A tyrosine on a strand of the target, a DUF4430 domain-containing protein from Stomoxyini, offers this nanobody both an aromatic face to lean on and a hydroxyl to hydrogen-bond with. Every structure and binding outcome described here comes from computational prediction, and none from measurement.

Target: MGYVYECSFICSIIIIMSQSRVLSCGRLLLLGLLITHLINNAHPTNEAKNSEIVAYAYTIWIGSNVTEELTILLNSPVNTNFYDAMIQAAELDSRFAFEAKDTPLGHYITSISGIKEDVKKNVYWLIYCLPDHPDPNQKPGEELMSPVGVDFLIVKNGAHYLFWYRDVDLSKGAH

Starting nanobody: QVQLQESGGGLVQPGGSLRLSCAASGTVFSSFLMGWYRQAPGKERELVASINLAGDSNYAESVEGRFTISRDNVKNTLYLQMNSLKPEDTAMYYCRDILSTSWGQGTQVTVSS

Here is the predicted structure of the unmutated complex.
């Protein structure tokens, strides 16, 4: 049973509220529009959730022995998916640039930081949802891998996300 | 969780062909890396072929050039086309979401004259 947080509303209400000078072409705005506008925009309370910001960490690990680590701290609107978080990271720091393929199941990440998956050697980019900053001396197990792809992984406040470029043991559990 | 259902096994003569299917249902991410395994009597289960979400595949040496793994991401179905079958290909064949503990129940392939 996947649990996805509800979509949040856009921040256009903040723009309206920040424009304390209602334009003069709305000369009738002074009549009842002030109160009606507030009441008719009562939906902003449902949509104010979209103006909330979450802060989280996004870490990249290179190699099964973690020869390189990069971390970026991100702030995003609530209900941002991780694919959009990756776009934000790449805009802020070019070391987080990535490549993806579109598939019917969502975006498949094939390269991060210029490092492509190596299918012949079974080395892939794997995404993890962690309670704390990843520790190379306590590498996460498969139970901490994201249960969903980047399009369906909603970032949460205080969370730590790890993309780890590592080999995958295809013989595990084959007995 | 991914639920897996194999089909398409059977009895075939040496040199023949079979196409195995595996219907998968479950979370999108759990289908990231899929594989076919086989287990002959008295032997350990071994990887036959694997395929990622983008369609890139790997094969065991014993089947390369004869078997083709493929996937239909719209139907979420995994296939194994098995050509030029040999008696040593006789085994129970299983599909798997490799990064999970999910296995199918298997489908028997028997190659004998």
């Amino acid at each position: 049973m996947g649990y996805v947080y509800e979509c949040s509303f856009i921040c256009s209400i903040i723009i309206i509220m920040s424009q304390s000078r209602v334009l003069s072409c709305g000369r009738l705005l002074l009549l009842g529009l002030l109160i009606t506008h507030l009441i008719n925009n009562a939906h902003p309370t449902n949509e104010a959730k979209n103006s909330e910001i979450v802060a989280y960490a996004y870490t990249i690990w290179i190699g099964s022995n973690v020869t390189e680590e990069l971390t970026i701290l991100l702030n995003s609107p609530v209900n941002t998916n991780f694919y959009d978080a990756m776009i934000q990271a790449a805009e802020l720091d070019s070391r987080f640039a990535f490549e993806a393929k579109d598939t019917p199941l969502g975006h498949y990440i094939t390269s991060i930081s210029g490092i492509k998956e190596d299918v012949k050697k079974n080395v892939y980019w794997l995404i993890y949802c962690l309670p704390d900053h990843p520790d190379p001396n306590q590498k996460p197990g498969e139970e901490l891998m994201s249960p969903v792809g980047v399009d369906f992984l909603i970032v949460k406040n205080g969370a730590h996300y790890l993309f780890w470029y590592r080999d995958v043991d295809l013989s595990k559990g084959a007995h | 969780q991914v639920q897996l259902q194999e089909s398409g096994g059977g009895l075939v003569q040496p040199g023949g062909s079979l196409r195995l299917s595996c219907a998968a249902s479950g979370t999108v991410f759990s289908s990231f890396l899929m594989g076919w395994y086989r287990q002959a009597p008295g032997k350990e289960r071994e990887l036959v072929a694997s395929i990622n979400l983008a369609g890139d595949s790997n094969y065991a040496e014993s089947v390369e050039g004869r078997f083709t793994i493929s996937r239909d991401n719209v139907k979420n179905t995994l296939y194994l086309q098995m050509n030029s079958l040999k008696p040593e290909d006789t085994a129970m064949y299983y599909c798997r979401d490799i990064l999970s503990t999910s296995w199918g129940q298997g489908t028997q392939v028997t190659v004998s004259s």

Residues are numbered sequentially along each chain, without an antibody numbering scheme. The tyrosine is target Y108, which the binder meets with CDR1 and CDR2, while CDR3 and the framework reach target M145, L170 and neighboring residues. All edits are to the binder, and each mutant is made from and compared with the current lead, initially the starting nanobody.

The first mutant is T27D/F32V/N58F/R96Y. In CDR1, T27 has no steady contact and F32 rests on target Y108, Y124 and L126. N58 in CDR2 hydrogen-bonds to target N122 and the V119 backbone, and R96 in CDR3 to the target K172 backbone. The modelled interface deteriorates sharply. No reliable pose emerges, so the cause is uncertain, though losing an aromatic contact along with several hydrogen bonds is a plausible one.

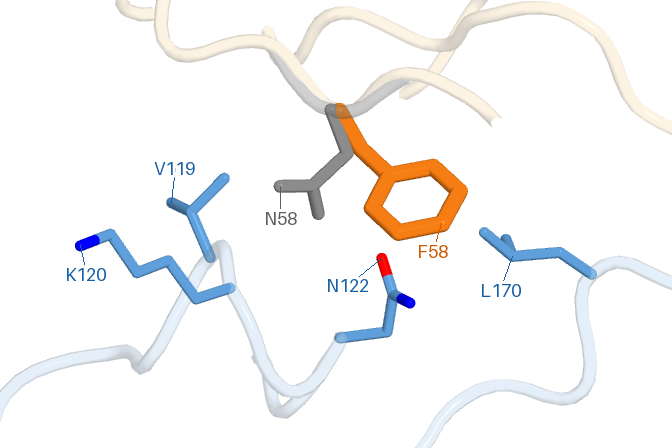
N58F near target V119, K120 and N122, laid onto the starting pose, with the old side chain gray, the new one orange and target residues blue. Throughout, dashed lines are the polar contacts of just the one model drawn; a bond that most other predictions lack is treated as absent in the text.

F32L/S50P/N58D/R96S revisits three of those positions and adds S50 in CDR2, which grazes target N122 and L170. The model finds it about as likely to bind, and the lead stays. L32 keeps only target Y108, P50 brushes V119, and S96 has no steady partner. D58 forms a salt bridge with target K120, which may offset the losses.

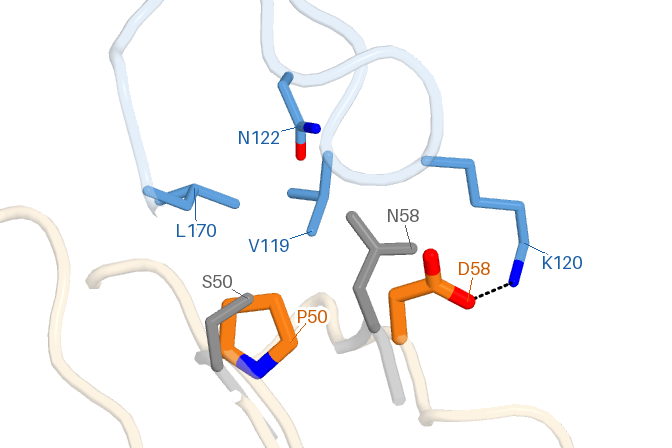
N58D and S50P beside target V119, K120, N122 and L170.

L33G/L53G/I98L changes one hydrophobic residue in each CDR: L33 lies on target Y124, L53 on L105 and Y108, and I98 on L170. The combination is computed to be unfavorable. L98 still reaches target L170, but the glycines touch little, the pose shifts and binder F32 leaves Y108. The two removed leucines probably helped seat the loops on the tyrosines.

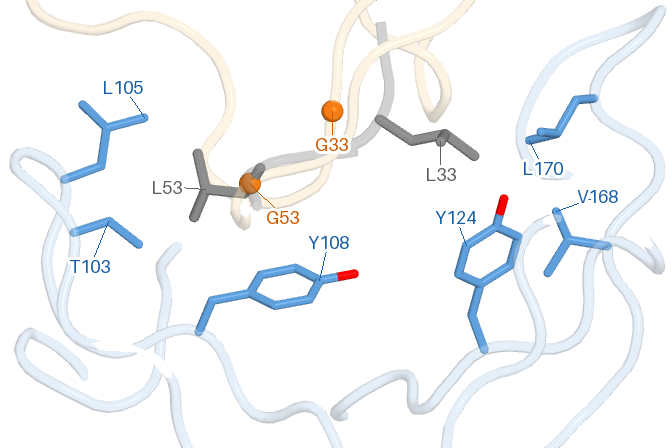
L53G and L33G near target L105, Y108 and Y124.

D56N alters a CDR2 aspartate that contacts target V119 and sits near the like charge of E117. The modelled interface is essentially unchanged, and the edit is not kept. N56 retains target V119, and the binder's A54 backbone gains a hydrogen bond to target K101. Removing the charge alone seems to buy little.

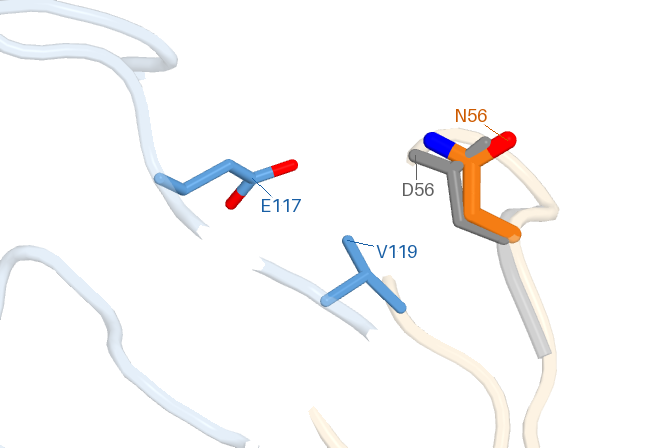
D56N beside target E117 and V119.

In V28L/F29Y/N58S, CDR1 residue V28 starts out skimming target L105, F29 has no steady partner, and N58 bonds to V119 and N122. This mutant is less likely to bind, by the model. Y29 finds target V148, but L28 holds nothing, S58 loses the hydrogen bonds, and framework residues N73 and V74 let go of target P104. Serine may be too short to do the asparagine's job.

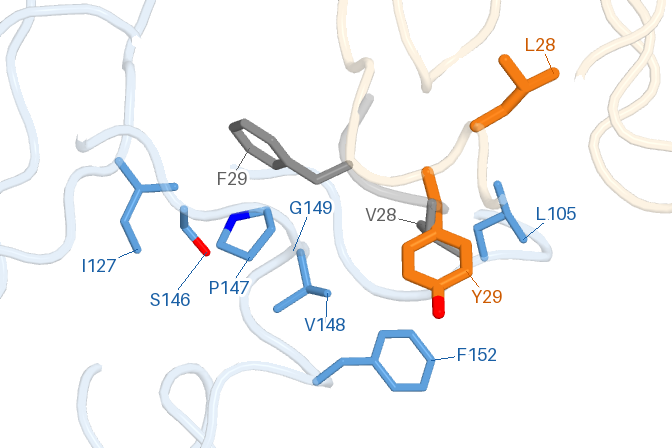
F29Y and V28L near target L105, P147 and V148.

T27N/F29M/S30R/S57R works at the rim, where T27 and F29 lack steady contacts, S30 grazes target P147 and S57 grazes V119. The modelled interface deteriorates. M29 and R30 make only glancing contacts, and N27 and R57 no steady ones, so the contacts do not explain the decline.

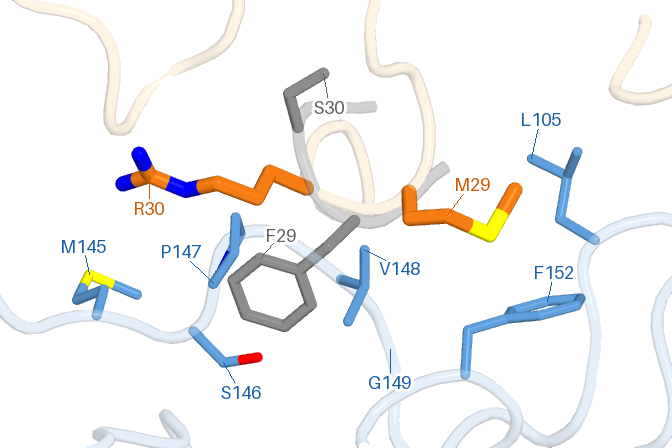
S30R and F29M near target L105, P147 and V148.

N58L/R96Y/L99I replaces the hydrogen-bonding N58 and R96, along with CDR3 residue L99, which rests on target M145. By the model, binding becomes less likely. Y96 finds target G173 and A174, bonding to the latter's backbone, but L58 keeps only nonpolar contact with V119, and I99 hardly reaches M145. Those losses may outweigh the tyrosine's gain.

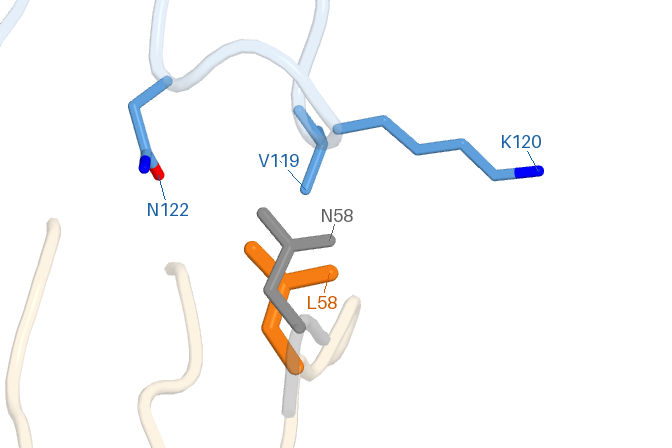
N58L beside target V119, K120 and N122.

T27I/L33P/L53I/S57Q pairs the peripheral T27 and S57 with the leucines that cover target Y124, L105 and Y108. It is computed to be strongly unfavorable, and no dependable pose is found. Proline removes a backbone NH and restricts the chain, so it may distort CDR1, but none of the edits is tested alone.

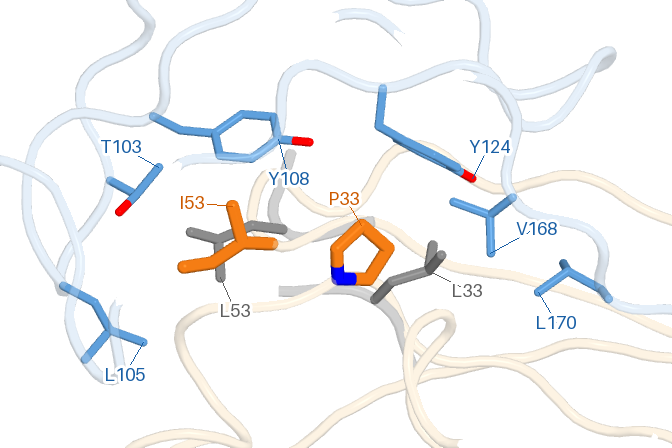
L53I and L33P near target L105, Y108 and Y124.

F29L/S50T/N52S/A54Y centers on CDR2, where N52 hydrogen-bonds to target Y108 and E117 and A54 lies against Y108; F29 and S50 touch little. The modelled interface deteriorates. Y54 spreads over target T103, L105 and Y108, but S52 has no steady contact, and in the shifted pose binder L53 leaves Y108. The large ring may displace the loop while serine fails to anchor it.

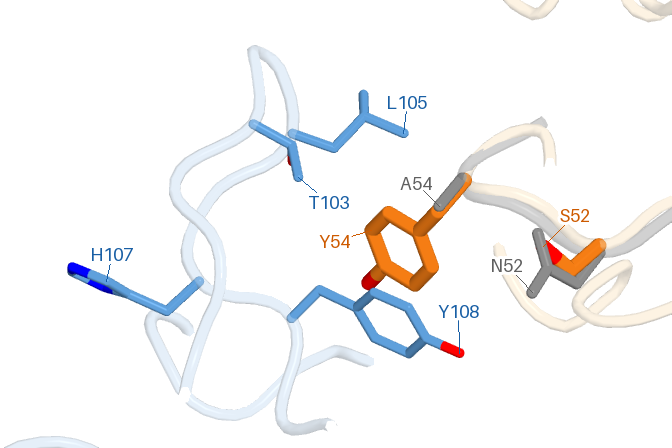
A54Y and N52S near target T103, L105 and Y108, with the old binder laid onto the new pose.

L33V/N58T/L99W changes the residues on target Y124, V119 and M145, respectively. The result is less likely to bind, by the model. V33 adds target L170 and W99 adds L126 and E142, yet T58 makes no hydrogen bonds, binder F32 loses Y124, and binder N52 loses its bond to Y108. Broader contact in one place apparently does not repay disruption elsewhere.

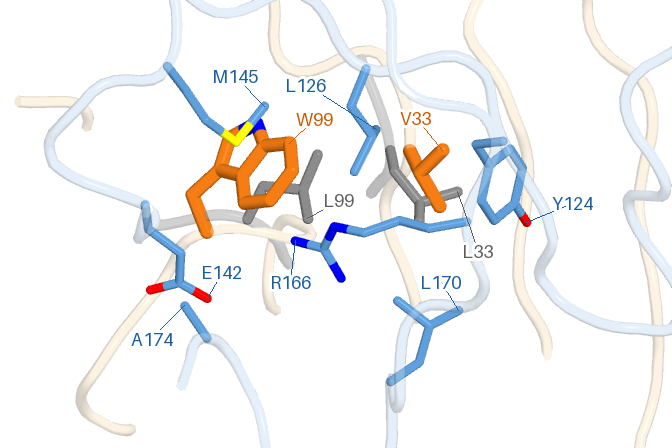
L99W and L33V among target Y124, L126, E142, M145 and L170.

N52T is a single edit to the asparagine that bonds to target Y108 and E117. The modelled interface improves, and this mutant becomes the current lead. T52 gives up both hydrogen bonds and sits against target Y108 and V119. Its methyl group probably suits this partly nonpolar spot, consistent with serine, which lacks one, making no steady contact earlier.

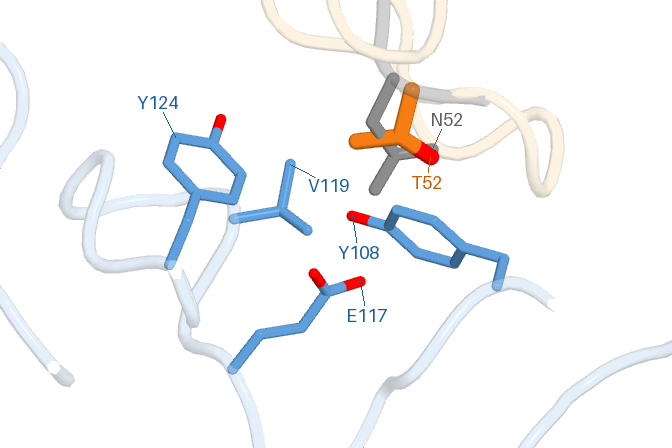
N52T among target Y108, E117, V119 and Y124.

V28M/F29M/D56Y alters two CDR1 residues that now brush target P147, plus the aspartate on V119. These edits are computed to be unfavorable. Neither methionine finds a steady partner, Y56 merely keeps target V119, and binder N73 and V74 lose P104. The added bulk seems to bring little while that framework contact is given up.

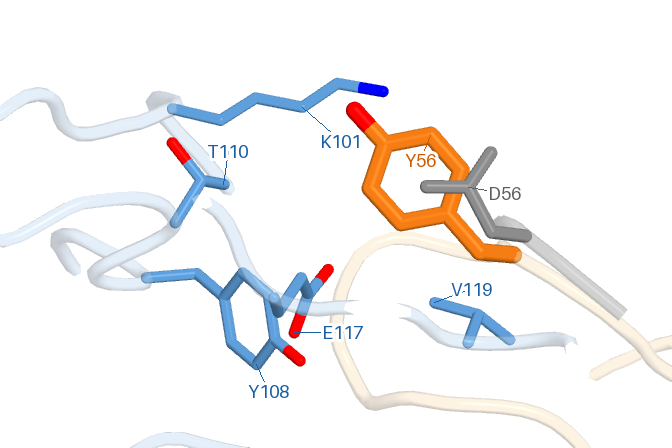
D56Y near target K101, E117 and V119.

S57A/I98V/L99F changes the serine grazing target V119 and the CDR3 pair on L170 and M145. The mutant is more likely to bind, by the model, and replaces the lead. A57 and V98 keep the old contacts, while F99 spans target L126, E142, M145 and V168, and binder L33 gains L170. The ring filling a largely hydrophobic patch is the likeliest reason, though it is not isolated, and tryptophan reached much of that patch in a mutant that fared worse.

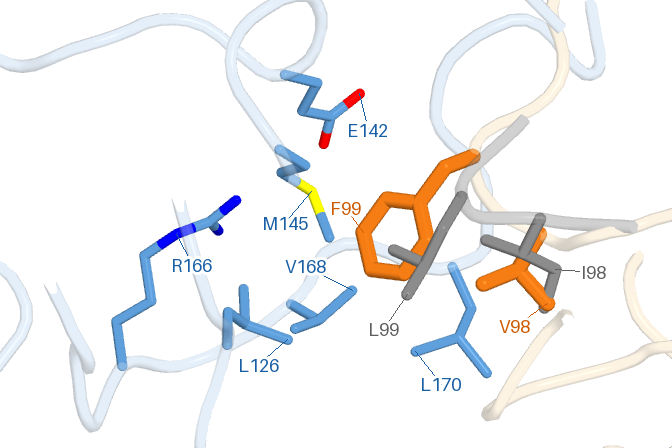
L99F and I98V near target L126, M145, V168 and L170, with the old binder laid onto the new pose.

In F29Y/S31L/D56G/T101D, binder F29 starts out brushing target L105, while S31 in CDR1 and T101 in CDR3 have no steady contact. D56 by now forms a salt bridge with target K101 but remains near E117. The modelled interface improves, and all four edits enter the lead. The new residues touch little, but binder T52 gains target Y124 and A54 gains K101. Glycine may let CDR2 settle closer, an effect that would go beyond charge removal, since D56N was neutral. The credit cannot be assigned to one edit.

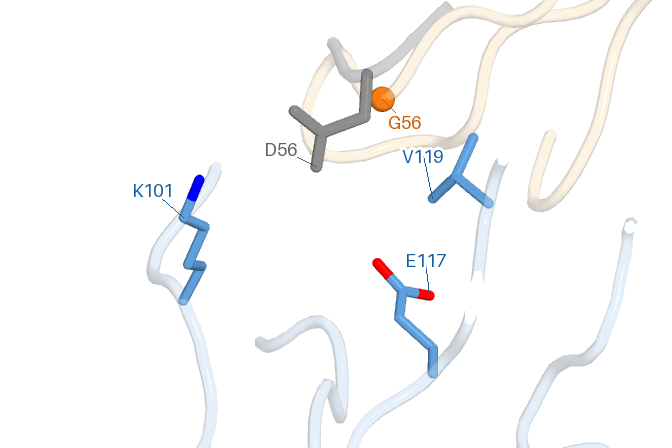
D56G near target K101, E117 and V119.

F32W/S50L/A57I/N58G changes F32 on target Y108, the lightly touching S50 and A57, and N58, now bonded to the target V119 and K120 backbones. By the model, it is far less likely to bind. W32 extends to target I127, V148 and G149, but G58 loses both bonds, and L50 takes up L170 as binder L33 and L47 lose it. Crowding at that leucine and the missing polar anchor may both contribute.

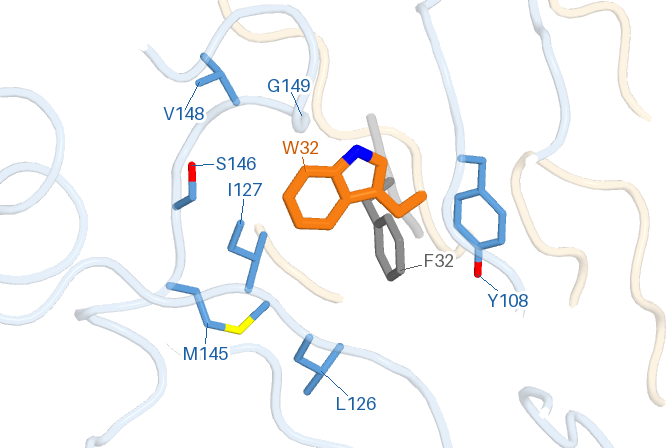
F32W among target Y108, I127, V148 and G149.

N58L/V98W/F99N replaces that same asparagine, the valine on target L170 and the ring on the M145 patch. The modelled interface deteriorates greatly. L58 only skims its neighbors, W98 covers target V168 and L170, and N99 trades all the ring's packing for a bond to the target S146 backbone. One hydrogen bond is probably poor compensation for the uncovered hydrophobic surface and the bonds lost at binder position 58.

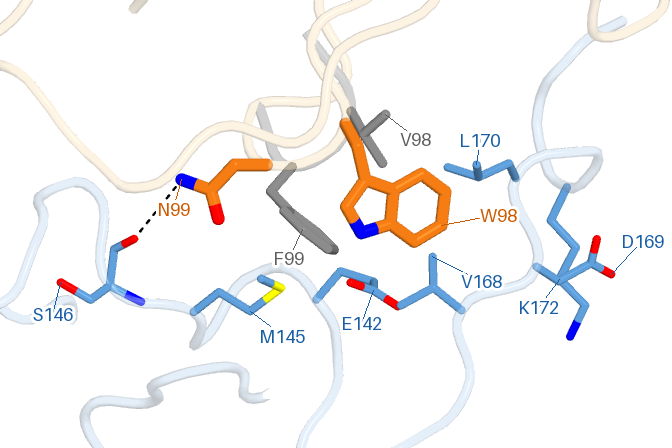
V98W and F99N near target M145, S146, V168 and L170.

The best design carries F29Y/S31L/N52T/D56G/S57A/I98V/L99F/T101D. Its interface is confidently predicted, and by the model it is far more likely to bind than the starting nanobody.

Final nanobody: QVQLQESGGGLVQPGGSLRLSCAASGTVYSLFLMGWYRQAPGKERELVASITLAGGANYAESVEGRFTISRDNVKNTLYLQMNSLKPEDTAMYYCRDVFSDSWGQGTQVTVSS

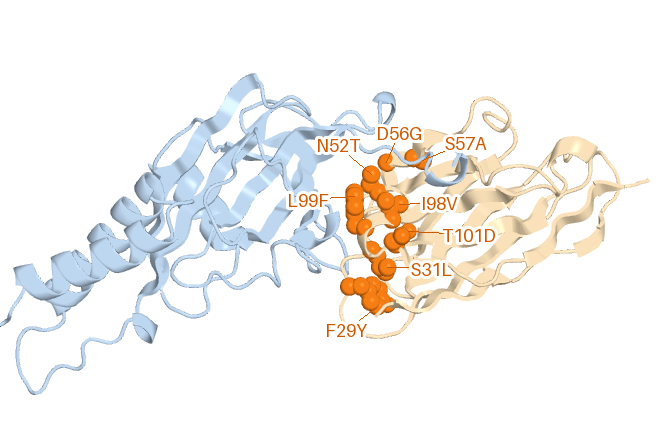
The final complex, with the target pale blue, the binder pale orange and side chains that differ from the start as orange spheres.

The predictions favor nonpolar cover for target Y108 and Y124, supplied by binder F32, L33, T52, L53 and A54, with threonine at 52 the only improvement shown by a single edit. Target L170 is best served by moderate aliphatic side chains at binder 33, 47 and 98, with framework Y37 bonding to its backbone. The patch of target L126, M145 and V168 suits phenylalanine at binder 99. Near target V119 and K120, the model favors a compact polar residue at binder 58: asparagine, or perhaps aspartate, the only replacement seen without a decline. The best design also has small residues at 56 and 57 and keeps N73 and V74 on target P104.

Since most edits came in groups, the cautions are less certain. The predictions weigh against glycine or proline at binder 33, nonpolar residues at 58, a small polar residue at 99, and added bulk at 50, 54 or 98, where new contacts came with the loss of established ones.